Tuning a minibinder against a Photorhabdus fascin domain-containing protein

The target, possibly a single domain of this Photorhabdus protein, has the sequence: MMALSEHTIALMADNGLYLSRVARPGGNYIEAATLDVDTSSTFTVEDVDDNVIALKADNGKYLTRLSIKGINYIKPDKTNMDGFCHFRLITLLE

The starting design is a 64-residue minibinder: SFEERVRELLSDFSPEEVERVLRRLRELREEARRRGVIPLLKARRRSRGGKRKTVYFVQPLPFD

Computed backbone of the complex, before any changes:
């Protein structure tokens, strides 16, 4: 059973699938891969500043933005938070 | 499609509220595309329990 708490969130990408941690031979990746929320698609939210959060995957690592040859990726690879782990949170409806 | 999934998630809200959310989502997606900030995380689930939903859009901060 999947439990969502006040400090966890699921993120749906624009293909309608939830972002999930996926383990591959080259390491862990964040991919829009699951129709339903499970532990791999649930992230722990940490507040950083007004409307700025960090997200931790089920492996305990922060989601980080990185650029490889001009292509931006999100990977669950940072043990210690830095500025590349920050996401803007915009409220659309309360 | 994504917008169909959003409508399903927001079935508890009035059509006017849902259209406002969808219009705002389209604007945010176009802004992100124009700035070249990719990938765009278009998160749409409330982050909490209870009866009220809060709908968020989540995106990586622009590259510095």
């Amino acid at each position: 059973m999947m439990a969502l708490s006040e400090h966890t969130i699921a993120l749906m990408a624009d293909n309608g699938l939830y972002l999930s941690r996926v383990a591959r031979p080259g390491g862990n990746y964040i991919e829009a891969a699951t129709l339903d929320v499970d532990t791999s698609s649930t992230f722990t939210v940490e507040d950083v500043d007004d409307n700025v959060i960090a997200l931790k995957a089920d492996n305990g690592k922060y989601l980080t933005r990185l650029s490889i040859k001009g292509i931006n990726y999100i990977k669950p690879d940072k043990t210690n938070m830095d500025g590349f782990c920050h996401f803007r949170l915009i409220t659309l409806l309360e | 499609s994504f917008e169909e999934r959003v409508r399903e998630l927001l079935s508890d809200f009035s059509p006017e509220e849902v259209e406002r959310v969808l219009r705002r989502l389209r604007e945010l997606r176009e802004e992100a595309r124009r700035r070249g900030v990719i990938p765009l995380l278009k998160a749409r689930r409330r982050s909490r329990g209870g009866k009220r939903k809060t709908v968020y859009f989540v995106q990586p901060l622009p590259f510095d």

The site centers on two stretches of the target. One runs from H86 to L93 and offers a strand edge lined with hydrophobic side chains. The binder's second strand pairs with it through backbone hydrogen bonds, while its second helix covers target I90, L92 and L93. The other stretch, around target M12 and D14, meets the binder's first helix.

All structures and binding changes here are computed predictions rather than experimental observations. Each trial adds mutations to the template, the best design so far. Mutations are always in the binder.

Q: What do F13I and L61Y do to the starting design?

A: Computed binding stays about level, so the template stands. Binder I13 only grazes target L93, where phenylalanine made fuller contact. Binder Y61 keeps the backbone hydrogen bonds but trades leucine's packing against target V52, H86, F87 and R88 for contact with F84.

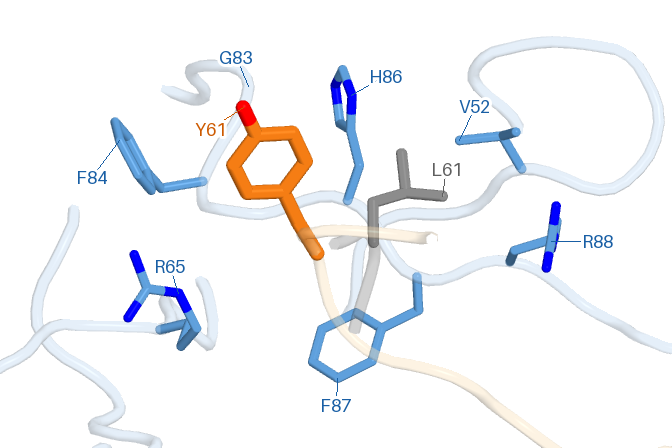
L61Y, with the old side chain in gray, the new one in orange, and target residues including V52, F84 and H86 in blue. Dashes in these pictures mark polar contacts in a single prediction; the text follows the consensus of the predictions, so the two can differ.

Q: How about L25K with F63Y?

A: The modelled interaction hardly changes, and neither is kept. Binder K25 exchanges hydrophobic contact with target L92 for a salt bridge to D14, while binder Y63 lets go of target R65 and F84. New backbone hydrogen bonds to target A10 and M12 appear elsewhere, so gains and losses may cancel.

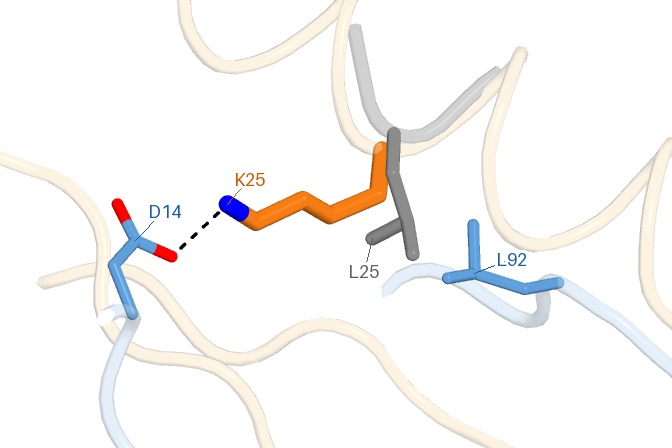
L25K with target D14 and L92.

Q: What happens with R48Y and L61M?

A: Computed binding is much the same, leaving the template as it is. Tyrosine in the binder's loop gives up arginine's salt bridge to target E6, which suggests that this charge pair matters little. Methionine, flexible and nonpolar, fits against the same target residues as leucine.

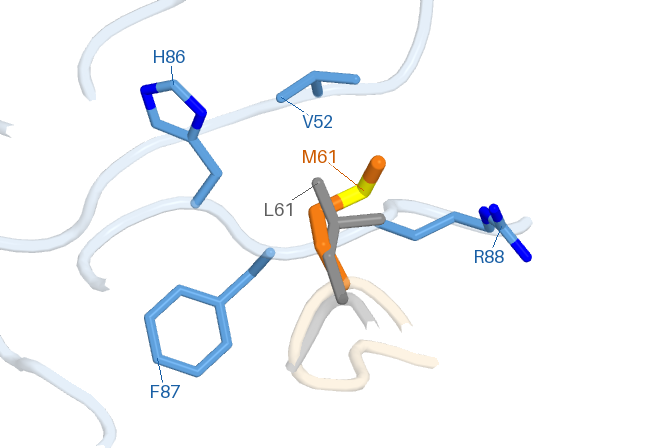
L61M among target V52, H86, F87 and R88.

Q: Do F57M and F63I make a difference?

A: No appreciable one in computed binding, and both are dropped. Binder M57 preserves the backbone pairing with target I90 and still covers I90 and L92, so an aromatic ring seems optional here. Binder I63 holds on to target F84 but loses R65.

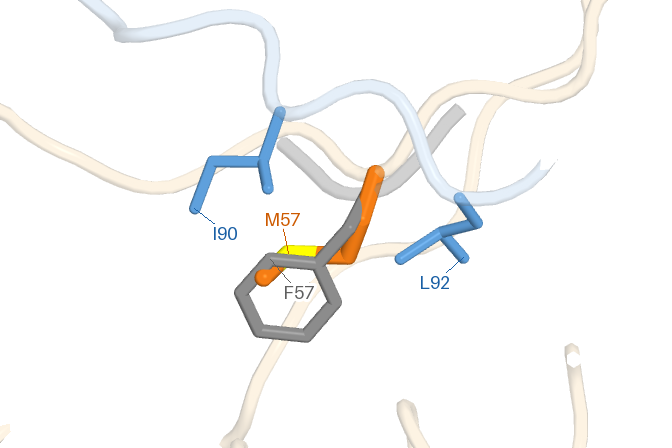
F57M beside target I90 and L92.

Q: What comes of combining F13V, Y56K and F63I?

A: The modelled interaction holds steady, as does the template. Binder V13 and I63 keep their predecessors' partners. Binder K56 loses target T91 but still lies against L89, perhaps using the hydrocarbon part of its side chain in place of the ring.

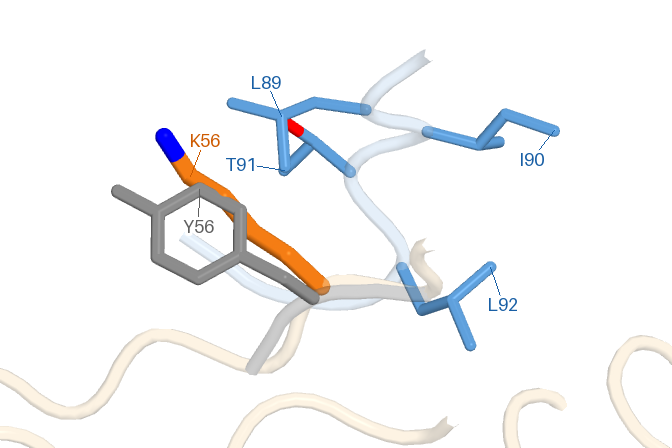
Y56K along the target strand from L89 to L92.

Q: Where do L9E and T54S lead?

A: Computed binding goes up, and the pair enters the template. In the binder's first helix, E9 maintains leucine's contact with target M12 and adds a hydrogen bond to Y18, which a leucine side chain cannot make. Binder position 54 only skims the end of the target chain either way. The new bond is the likelier explanation, though the mutations are not tested separately.

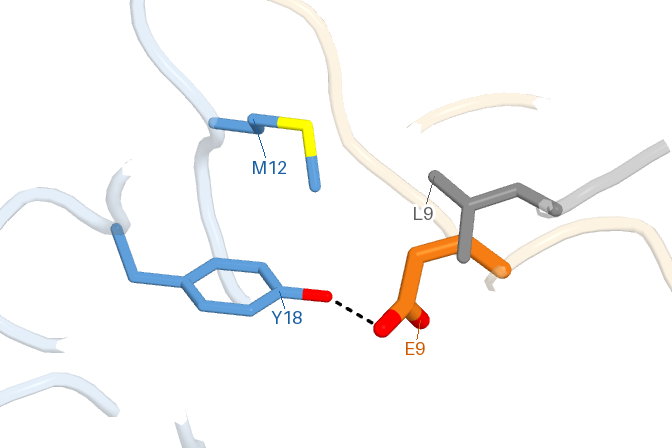
L9E with target M12 and Y18.

Q: What does L40F do alone?

A: It leaves computed binding essentially unchanged and is not adopted. This position in the binder's first strand has only glancing contact with target M12, A13 and L19 as leucine, and the larger ring merely brushes M12.

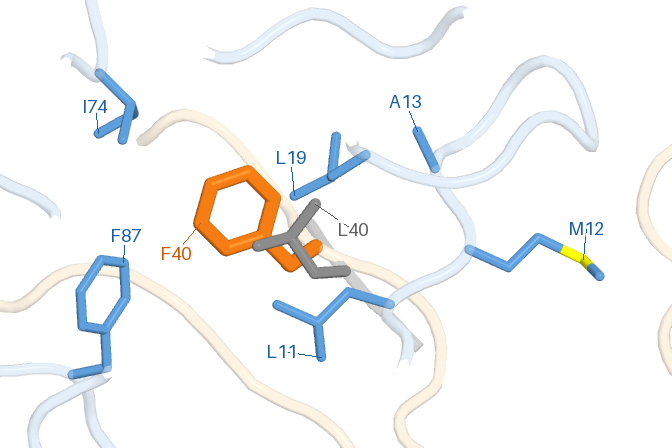
L40F near target M12, A13 and L19.

Q: And L40F together with S47A?

A: The modelled interaction is about as strong as before, so the template stays. This time binder F40 rests against the hydrophobic target residues L19, I74 and F87, while loop position 47 has no lasting contact as either residue. The contacts do not explain why the added packing brings no gain.

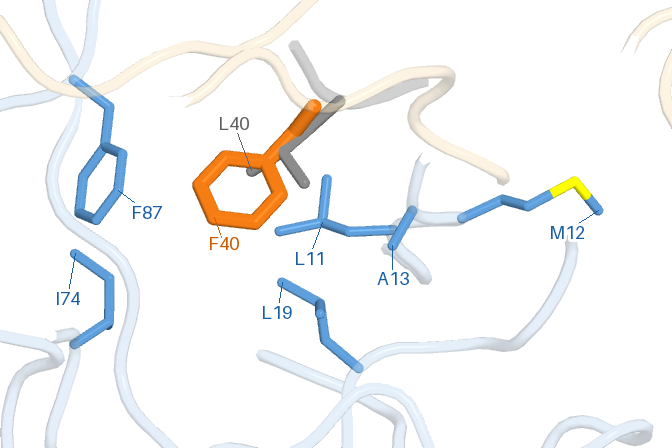
L40F with target residues including L19, I74 and F87.

Q: How does the design respond to R5I, L28V and V55F?

A: Computed binding goes down, and the set is discarded. In the template, binder R5 hydrogen bonds to the backbone of target G16 and L35, binder L28 touches target I90, and binder V55 pairs with target L92 and L93. The mutant cannot be placed reliably on the target, so its contacts are unknown. Isoleucine cannot supply arginine's side-chain hydrogen bonds, but any of these mutations could be responsible.

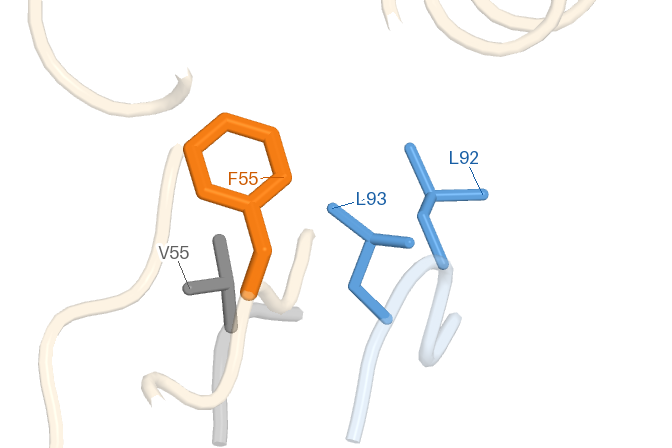
V55F beside target L92 and L93.

Q: What is the effect of K42A?

A: The modelled interaction gets stronger, and A42 joins the template. Lysine in this first-strand position makes only marginal contact with target A10 and L11, whereas alanine settles against target I9. Its neighbors engage too: binder R44 hydrogen bonds to the backbone of target E6, binder R45 meets target L4, and binder R46 forms a salt bridge with target E94. The credit belongs to this lone mutation, and removing a long, charged side chain plausibly lets the strand lie closer to a nonpolar surface.

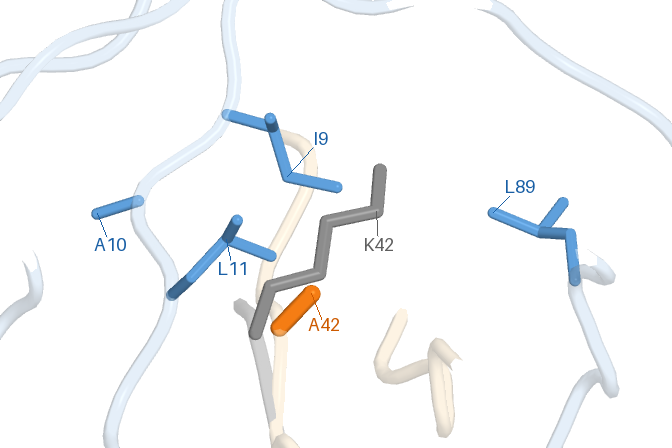
K42A with target I9, A10, L11 and L89.

Q: What follows from E9A and L61A?

A: Computed binding rises, and both are carried forward. Binder A9 gives up target M12 and Y18 for packing and a backbone hydrogen bond with target M2, so the glutamate's bond appears dispensable. Binder A61 loses target V52 and R88 but keeps its backbone bond to H86. Meanwhile, binder L41, A43 and R45 pick up target M2, A3 and S5, respectively. A closer fit to the target's N-terminus may outweigh the contacts lost, though neither alanine can be credited alone.

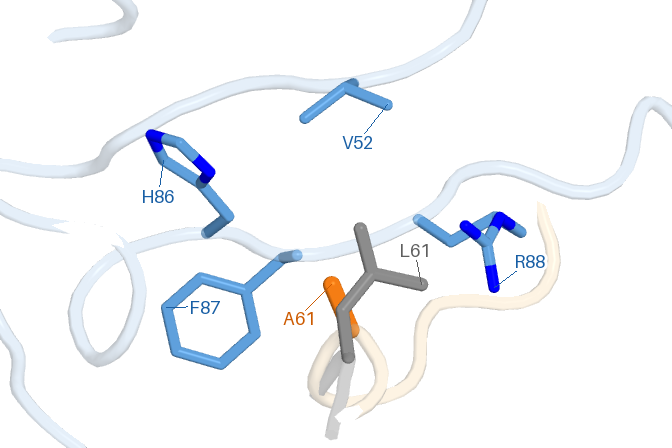
L61A among target V52, H86, F87 and R88.

Q: How do L25H, L40F and Q59I fare?

A: They strengthen the modelled interaction and become part of the template. Binder F40 extends leucine's contacts with target A13 and L19 to include L11, M12 and I74, a nonpolar patch well suited to a ring. Binder H25 largely withdraws from target L92, and binder I59 retains the backbone pairing with target R88. The ring is a tempting explanation, but L40F made no difference earlier. It may need the intervening mutations, or the gain may come from its companions, such as the strand-favoring isoleucine.

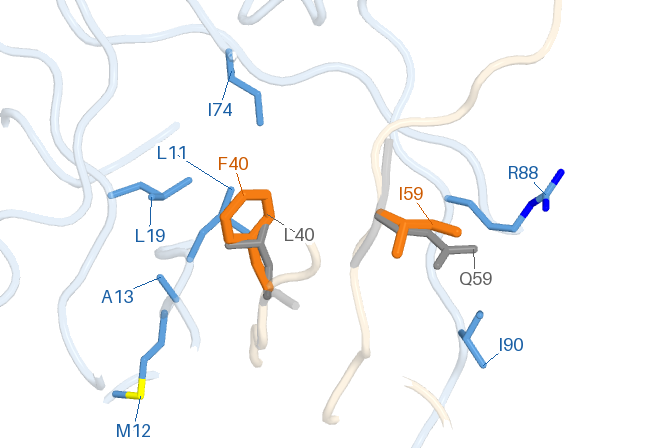
L40F and Q59I with target residues including L11, L19, I74 and R88.

Q: What about the charge reversals E17R and K53E?

A: Computed binding barely moves, and neither is retained. Binder position 17 leans on target L93 with either charge, suggesting that the side chain's carbon stem makes the contact. Binder E53 leaves target A3 and only brushes L93 and E94.

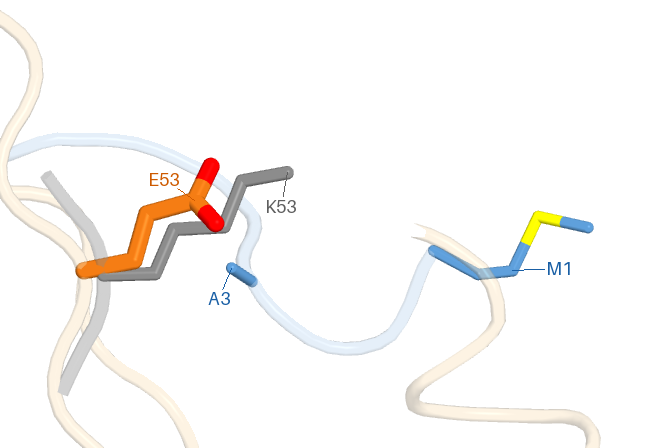
K53E with target M1 and A3.

Q: What does F2Q change?

A: The modelled interaction gets weaker, so the template keeps F2. That ring, near the start of the binder's first helix, lies across target M12, A13 and D14. Glutamine hydrogen bonds to the backbone of target A13 and touches D14 and G16, but no longer reaches M12. Binder R29 also loses its salt bridge to target D14. The new polar bond apparently cannot repay these losses.

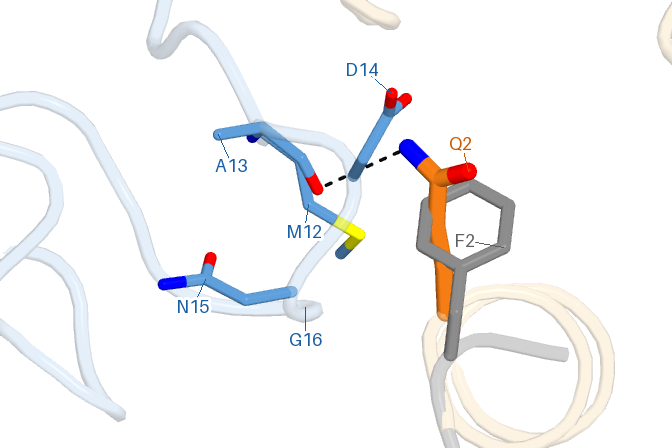
F2Q beside the target stretch from M12 to G16.

Q: Does S54A shift anything?

A: Computed binding remains about where it was, and serine stays. Binder A54 makes fuller contact with target E94, and the backbone of binder P62 gains a hydrogen bond to target R65. These contacts may be too peripheral to matter.

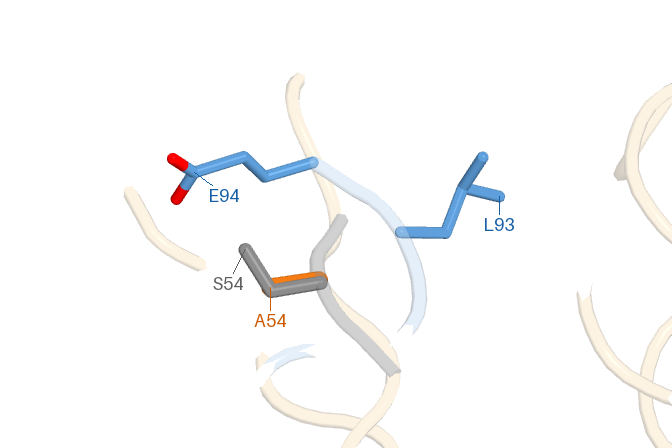
S54A next to target L93 and E94.

Q: What results from R5Y, V37G and F63L?

A: Computed binding falls sharply, and none is kept. Binder Y5 still touches target M12 and G16, but loses arginine's hydrogen bonds to the backbone of G16 and L35. Binder L63 moves from target H86 and R88 to R65 and F84, and binder R44 loses its salt bridge to target D47. Binder position 37 stays clear of the target, though glycine could loosen its loop. Both trials that replace R5 weaken predicted binding, which implicates it without isolating it.

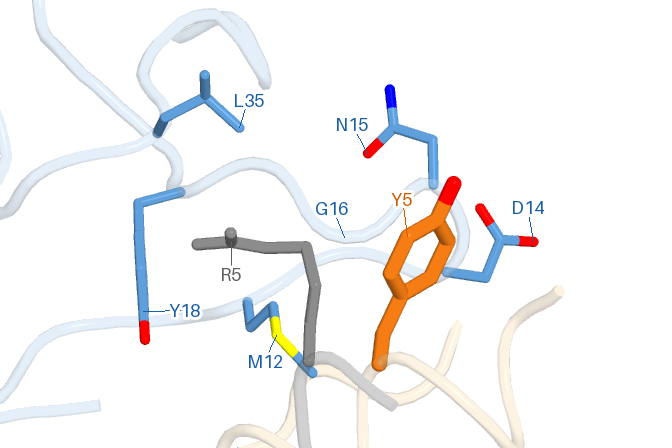
R5Y with target residues including M12, N15, G16 and L35.

Q: How do F40Y, R45I and V58A play out?

A: The modelled interaction weakens, and the template is unchanged. Binder Y40 meets the same patch as phenylalanine. Binder I45 abandons arginine's hydrogen bonds and packing along target A3 to S5, pairing with target T8 instead. Binder A58 scarcely reaches the surface of target L11, F87 and L89 that valine covers. The latter two changes look more damaging, although burying tyrosine's hydroxyl could also carry a cost.

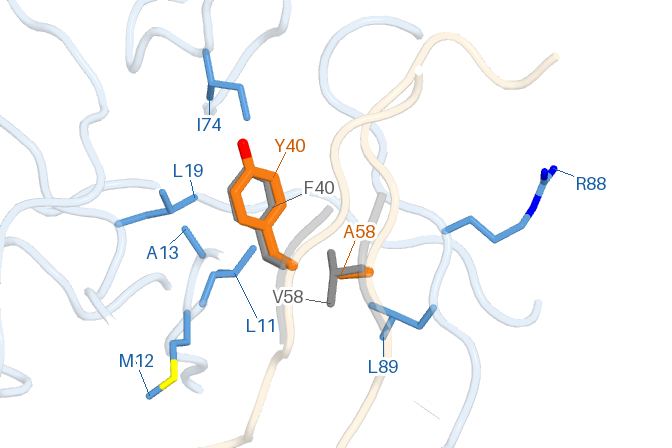
F40Y and V58A with target residues including L11, L19, I74 and L89.

Q: What do H25W and I38T bring?

A: There is no real change in computed binding, so both are set aside. Despite its size, binder W25 only grazes target D14 and L92. Binder position 38 makes no consistent contact before or after.

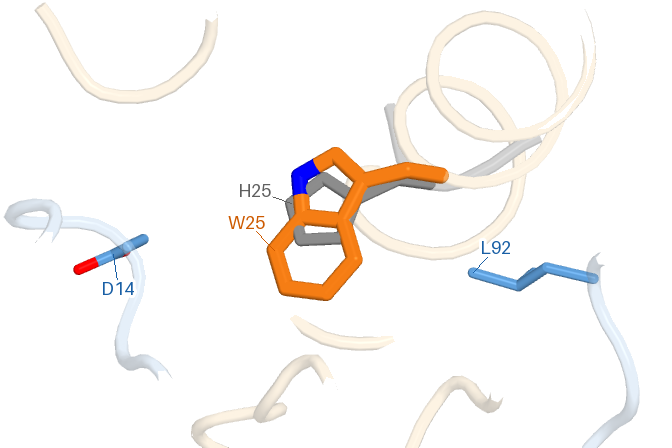
H25W near target D14 and L92.

Q: What happens when A42K and A61L restore the starting residues?

A: The modelled interaction becomes much weaker, so the alanines remain. Binder L61 regains its old contacts and binder K42 makes a backbone hydrogen bond with target M12, but the binder shifts position and its F40 loses target L11, M12 and A13. This fits the idea that lysine changes how the first strand sits, and might explain why L40F did little earlier. A contribution from L61 cannot be excluded.

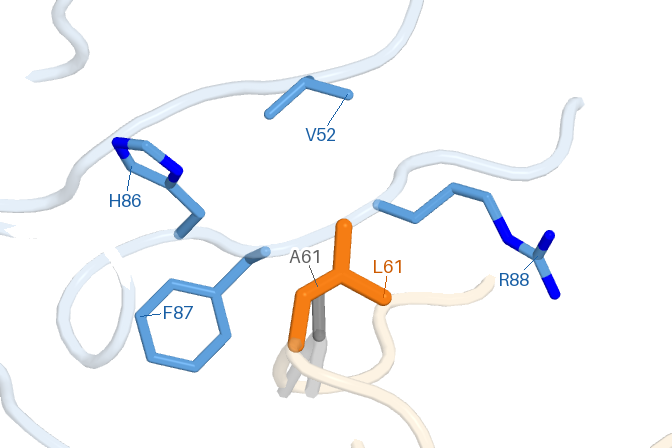
A61L among target V52, H86, F87 and R88.

The best design overall carries L9A, L25H, L40F, K42A, T54S, Q59I and L61A. Its computed binding is far stronger than that of the starting design, and its interface is predicted with confidence.

Its sequence is: SFEERVREALSDFSPEEVERVLRRHRELREEARRRGVIPFLAARRRSRGGKRKSVYFVIPAPFD

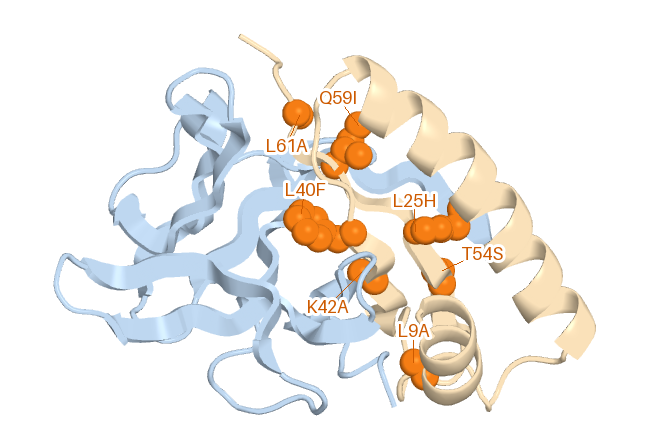
The final complex, with the target in pale blue, the binder in pale orange, and side chains that differ from the start as orange spheres.

For this target, the predictions favor a binder that pairs backbone to backbone along both parts of the site. Binder positions 55 to 61 follow target H86 to L93, with hydrophobic side chains such as V55, F57 and V58 covering its nonpolar surface. On the binder's first strand, the clearest preference is for alanine over lysine at 42. With that in place, the favored design has phenylalanine at 40 against target L11, L19 and I74, and arginine at 45 along the target's N-terminus. It also has an aromatic residue at binder position 2, an arginine at 5 that reaches the target backbone, and small residues at 9 and 61.

The predictions argue against lysine at binder position 42 and glutamine at 2. Less directly, they discourage replacing binder R5 or R45, or trimming V58. Binder positions 13, 17, 25, 48 and 54 appear tolerant of the substitutions tried.